# Side-chain swaps in a minibinder against an AAA+ ATPase domain

The site on this AAA+ ATPase domain-containing protein from the Terrabacteria group poses a mixed chemical problem. Its helices intersperse nonpolar side chains with amides and charges, and loops from both ends of the chain lie alongside. A 74-residue minibinder must cover the greasy patches while satisfying the polar groups between them. All structures and binding outcomes here are predictions from a modeled interface, not measurements.

Target sequence: MLAEFFGFRVLPFSKEIPTTDLFPCAQHQELLARLQYCVRHRAFGLITGEVGSGKTTAIRTLYDLLDRSRNPFVYIADSKLTPTAFYRDVLTQLGVAAPYHFLSREARRLFEQTILDGYRLHGLQPVIVLDEAHLLPHAMLQEVRFLLNFHLDSACPMTFLLVGQSELRGMLRLRTFEAIAHRVQVRYHLGPLSEEESVAYIRHHLRRTGVDHDIFSEQALQKIAAESRGLPRVINTLCTNCLLDACSREQRFVDEANVDRVLFELQDLQTAKGSSPW

Starting binder: DRRRYRRLLDRYFEDDPATPESIRALREIIDGSPAPPSLKRFLREVLDDYEPDDDPLTRLIIRRIRRVLRRMLR

The binder engages mainly through helices 3 and 4. Each mutant is compared with the parent sequence, the best design up to that point.

## 1. Mutant S38R

Should S38R be made, recognition of the target is predicted to continue essentially unaltered. Ser38, on binder helix 3, only grazes the target's Met1, Ala3 and Glu4. Arginine rests against Ala3 but forms no salt bridge, so its charge apparently adds little. The parent sequence stands.

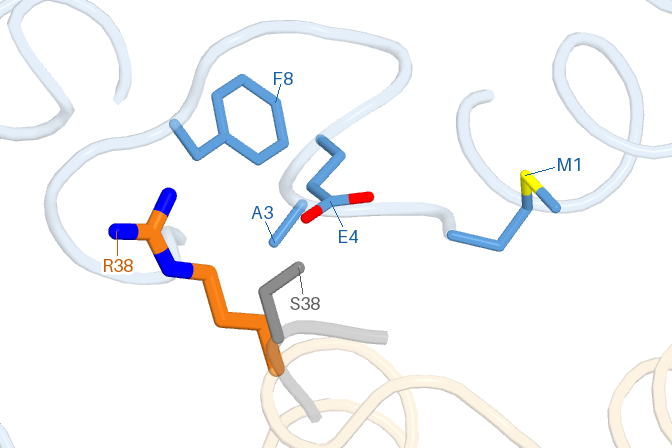
S38R near target Met1, Ala3, Glu4 and Phe8, with the old side chain gray, the new one orange and target residues blue. The close-ups each come from a single predicted structure, whose polar contacts are dashed; some don't hold up in repeat predictions, and the text doesn't count them.

## 2. Mutant F42I, L60Q, I61F

When F42I, L60Q and I61F are introduced, the modeled complex is weaker. In the parent sequence, Phe42 on helix 3 lies against target Leu11 and Leu244. On helix 4, Leu60 meets target Asn241, Glu265, Leu266 and Leu269, and Ile61 meets Thr237 and Thr240. The mutant cannot be placed reliably. Altering size or polarity across these nonpolar residues plausibly spoils the fit, but no single swap can be blamed. None is kept.

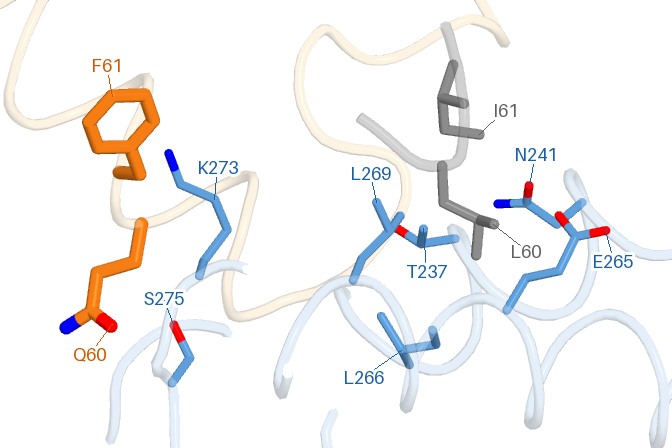
L60Q and I61F, laid onto the parent pose, near target Thr237, Asn241, Glu265, Leu266 and Leu269.

## 3. Mutant R41K

With R41K, the complex is expected to hold much as before. Arg41, on binder helix 3, merely brushes target Leu11, and lysine makes no lasting contact. The swap preserves the charge and gives up little. Arginine stays.

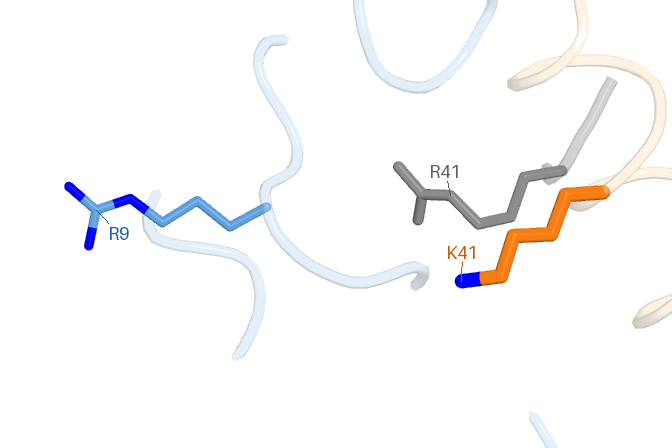
R41K beside target Arg9.

## 4. Mutant F42V, Y50T, L60M

As for F42V, Y50T and L60M together, the mutant is predicted to bind about as well as the parent sequence. Val42 loses target Leu11 and only skims Leu244, while Thr50, in a binder loop, gives up tyrosine's hydrogen bond to target Thr237. Flexible Met60 keeps most of leucine's partners, trading Glu265 for Thr237. Binder Val46 now reaches target Leu11, and binder Asp49 hydrogen-bonds to Ser14. Gains may offset losses, and the swaps are not carried forward.

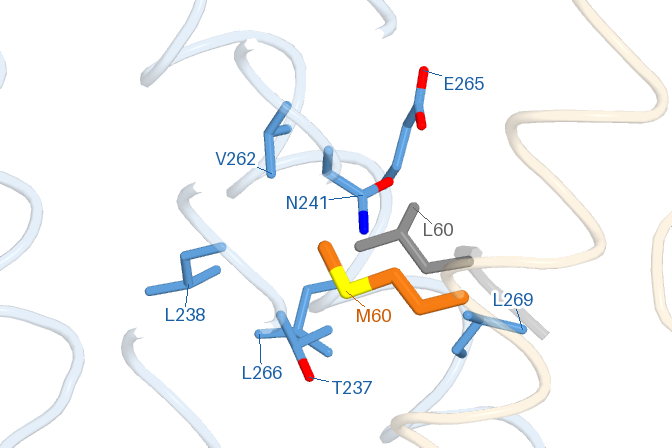
L60M among target Thr237, Asn241, Glu265, Leu266 and Leu269.

## 5. Mutant R64N

Once R64N is in place, the binder is predicted to grip the target far more tightly. Arg64, on helix 4, forms salt bridges with target Asp245 and Glu265. Asparagine surrenders these, hydrogen-bonds to target Asn241 and keeps contact with Leu244. New packing appears along the helix, with binder Ile61, Ile65 and Val68 meeting target Asn241, Leu244 and Cys247, respectively. The short amide probably lets the helix sit closer, which seems worth more than the ion pairs. This mutant becomes the parent sequence.

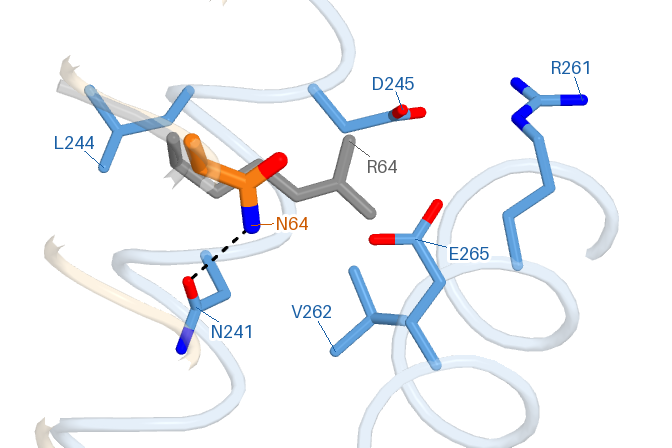
R64N with target Asn241, Leu244, Asp245 and Glu265.

## 6. Mutant R41K

The R41K mutant, now carrying Asn64, looks neither better nor worse than the parent sequence in predicted binding. Neither arginine nor lysine at position 41 touches the target consistently, and a new contact between binder Pro56 and target Leu269 makes no evident difference. The swap is dropped.

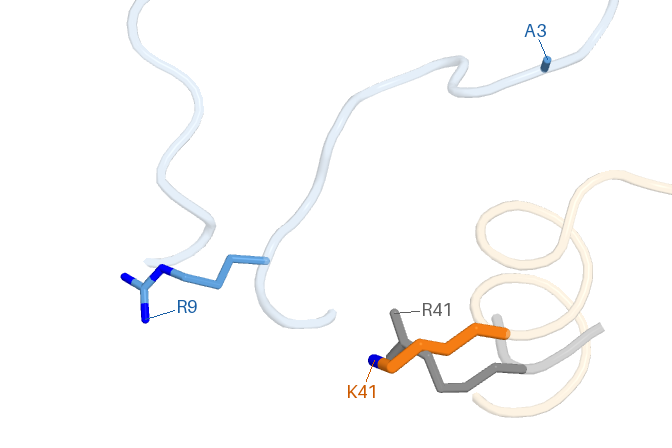
R41K near target Ala3 and Arg9.

## 7. Mutant F42V

Should F42V be made alone, predicted recognition of the target deteriorates. The binder's phenylalanine spans target Leu11 and Leu244, linking the N-terminal loop to a helix. Valine reaches only Leu2 and Leu11, and binder Ile65 and Val68 lose their packing on the target as well. The ring probably helps seat both binder helices. The tie in mutant 4 may reflect its accompanying swaps or its different parent. Phe42 is retained.

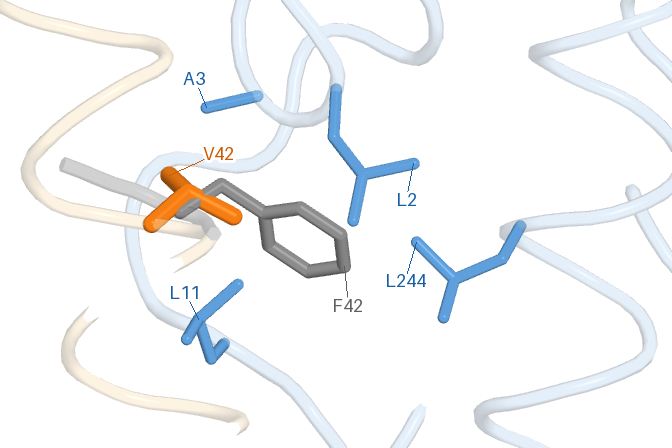
F42V with target Leu2, Leu11 and Leu244.

## 8. Mutant F42Q, D49Y, R67M

When F42Q, D49Y and R67M are introduced, the computed complex is much weaker. The swaps put a polar amide in place of the ring between target Leu11 and Leu244, replace an aspartate that hydrogen-bonds to the backbone of target Lys15, and remove a salt bridge from helix 4 to target Glu265. No dependable pose emerges, and the individual costs cannot be separated. The parent sequence stands.

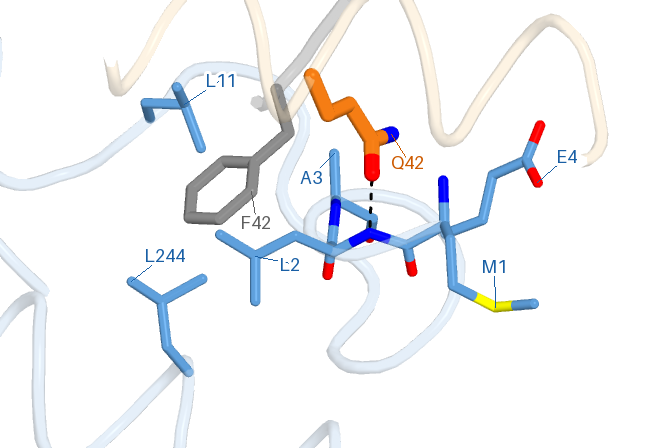
F42Q near target Leu2, Leu11 and Leu244.

## 9. Mutant L39A, F42A, L43W

Owing to L39A, F42A and L43W, the modeled complex weakens sharply. All lie on binder helix 3, where Leu39 meets target Leu2, Phe42 bridges Leu11 and Leu244, and Leu43 only grazes Leu244. The mutant's position on the target is uncertain. The alanines presumably leave a hollow that the neighboring tryptophan cannot fill. The set is discarded.

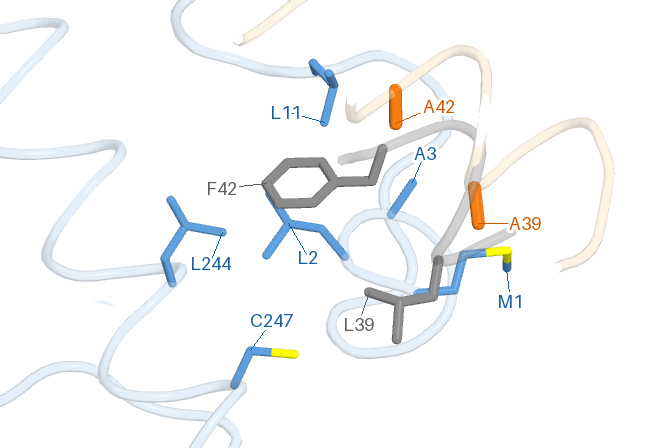
F42A and L39A near target Leu2, Leu11, Leu244 and Cys247.

## 10. Mutant R59E

Turning to R59E, the mutant is expected to bind more loosely. Arg59, on binder helix 4, rests on target Leu269. Glutamate leaves that residue for a salt bridge with target Lys273, and binder Leu60 gains contact with Val262. These contacts look favorable on balance and do not explain the decline. Arginine stays.

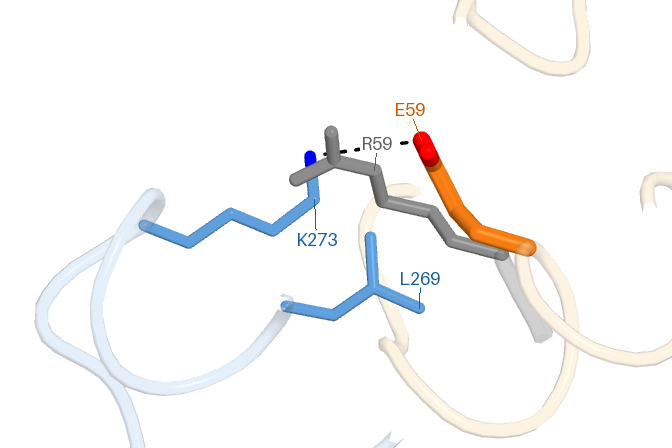
R59E beside target Leu269 and Lys273.

## 11. Mutant L60F

Once L60F is in place, predicted binding is far looser. Binder Leu60 nestles among target Asn241, Glu265, Leu266 and Leu269, whereas the phenylalanine mutant has no well-defined bound arrangement. Since methionine is tolerated in mutant 4, the pocket seems to accept an aliphatic chain more readily than a broad, rigid ring. Leu60 remains.

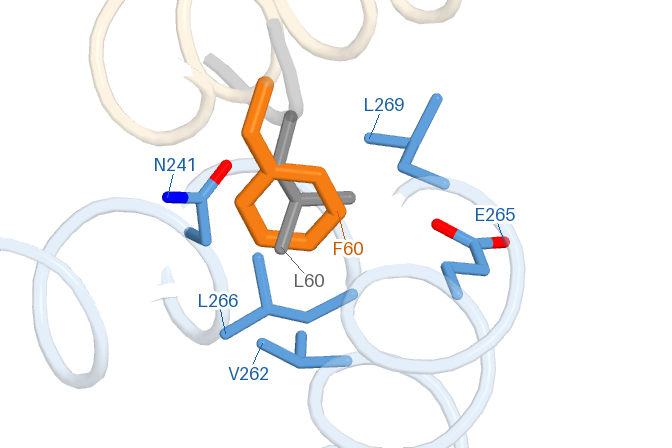
L60F among target Asn241, Val262, Glu265, Leu266 and Leu269.

## 12. Mutant S38D, D53E, L57G

The S38D, D53E and L57G mutant looks like a far better binder than the parent sequence in the model. Where Ser38 only skims target Ala3 and Glu4, Asp38 hydrogen-bonds to the backbone of Phe5, Phe6, Gly7 and Phe8. A carboxylate suits a loop's amide NH groups, which may outweigh the nearby negative charge of Glu4. Binder Pro36, Leu39 and Phe42 also gain packing on the target's N-terminal stretch.

On helix 4, Leu57 lies against target Thr237, Leu266 and Trp278. Glycine forfeits that packing, but its backbone hydrogen-bonds to target Asn241 and the backbone of Pro277, suggesting a closer approach. Binder loop position 53 has no stable contact before or after. Credit cannot be divided among the swaps, and all enter the new parent sequence.

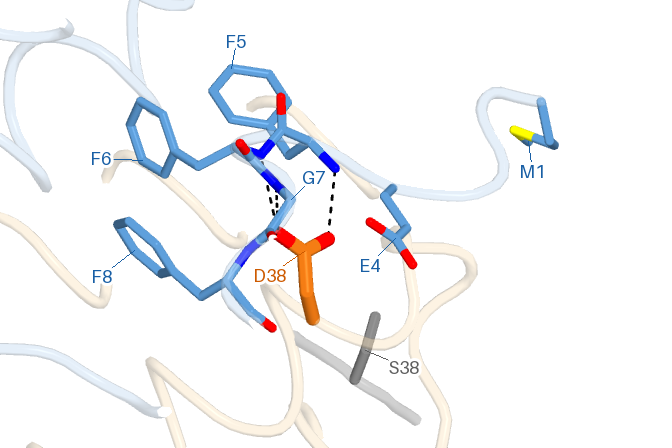
S38D beside target Glu4, Phe5, Phe6, Gly7 and Phe8.

## 13. Mutant R74K

Should R74K be made, recognition is expected to stay about the same. Neither side chain at the binder's C-terminus holds a contact with the target, and the charge is conserved. The swap is not kept.

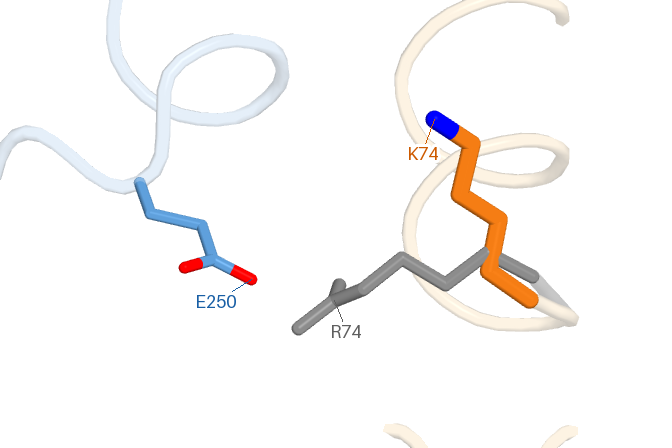
R74K with target Glu250.

## 14. Mutant D38S, G57A, N64R

When D38S, G57A and N64R are introduced, the predicted complex is much weaker. Ser38 hydrogen-bonds to the backbone of target Ala3 instead of Phe5 through Phe8, and neighboring packing is lost. Ala57 lacks glycine's backbone hydrogen bonds, perhaps because its methyl group intrudes. Arg64 regains salt bridges to target Asp245 and Glu265 but loses the hydrogen bond to Asn241. The result agrees with mutants 5 and 12 without isolating any position. The parent sequence stands.

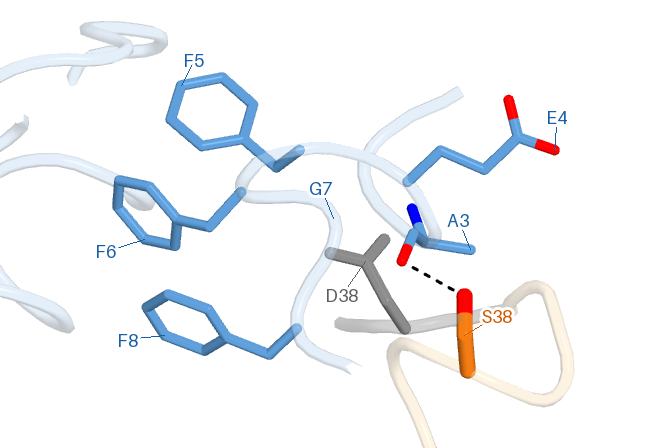
D38S near target Ala3, Glu4 and Phe5 through Phe8.

## 15. Mutant R41E

Owing to R41E, the computed complex weakens greatly. In the current parent sequence, Arg41 hydrogen-bonds to the backbone of target Phe8 and lies against Leu11. Glutamate keeps neither contact. It cannot donate a hydrogen bond to a backbone carbonyl, and it adds negative charge near binder Asp38. The earlier neutral lysine swaps preserve the charge and precede this engagement with the loop. Arg41 is retained.

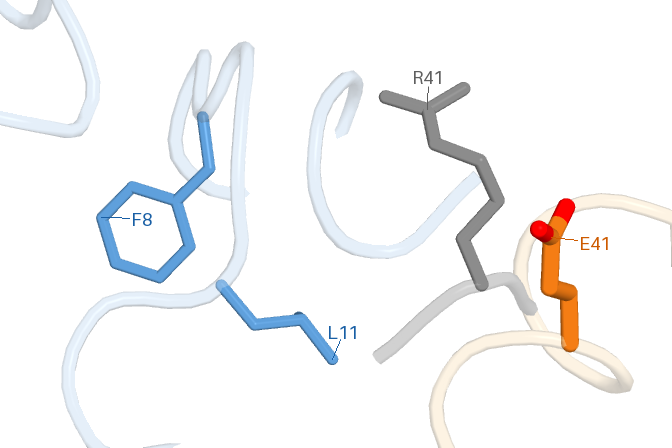
R41E beside target Phe8 and Leu11.

## What the predictions favor

The best design is mutant 12, carrying S38D, D53E, L57G and R64N. It has a confidently modeled interface and is predicted to bind far better than the starting design.

Final binder: DRRRYRRLLDRYFEDDPATPESIRALREIIDGSPAPPDLKRFLREVLDDYEPEDDPGTRLIIRNIRRVLRRMLR

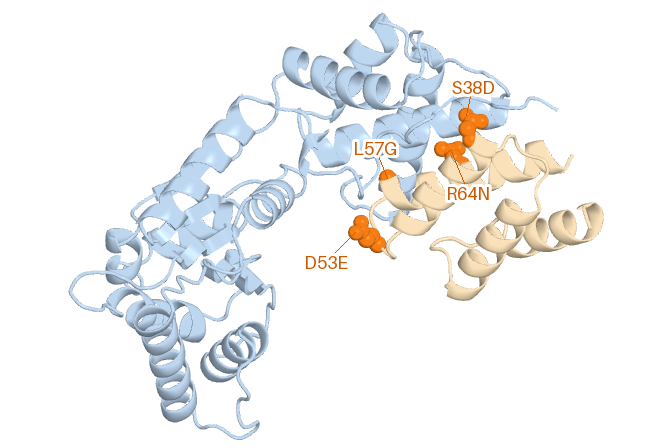
The final complex, with the target pale blue, the binder pale orange and side chains that differ from the start as orange spheres.

On binder helix 3, the predictions favor a large aromatic residue at position 42, bridging target Leu11 and Leu244, and Arg41 bonding to the backbone of target Phe8. On helix 4, they favor leucine at 60 against target Leu266 and Leu269, and a short amide at 64 paired with target Asn241, leaving room for binder Ile61, Ile65 and Val68 to pack. Aspartate at 38 and glycine at 57 both appear to serve backbone hydrogen bonding, although the evidence for them comes only from combined swaps.

The predictions argue against shrinking Phe42, placing a ring at 60, restoring arginine at 64, or putting glutamate at 41 or 59. In these models, close fit and well-placed hydrogen bonds appear to matter more than extra salt bridges.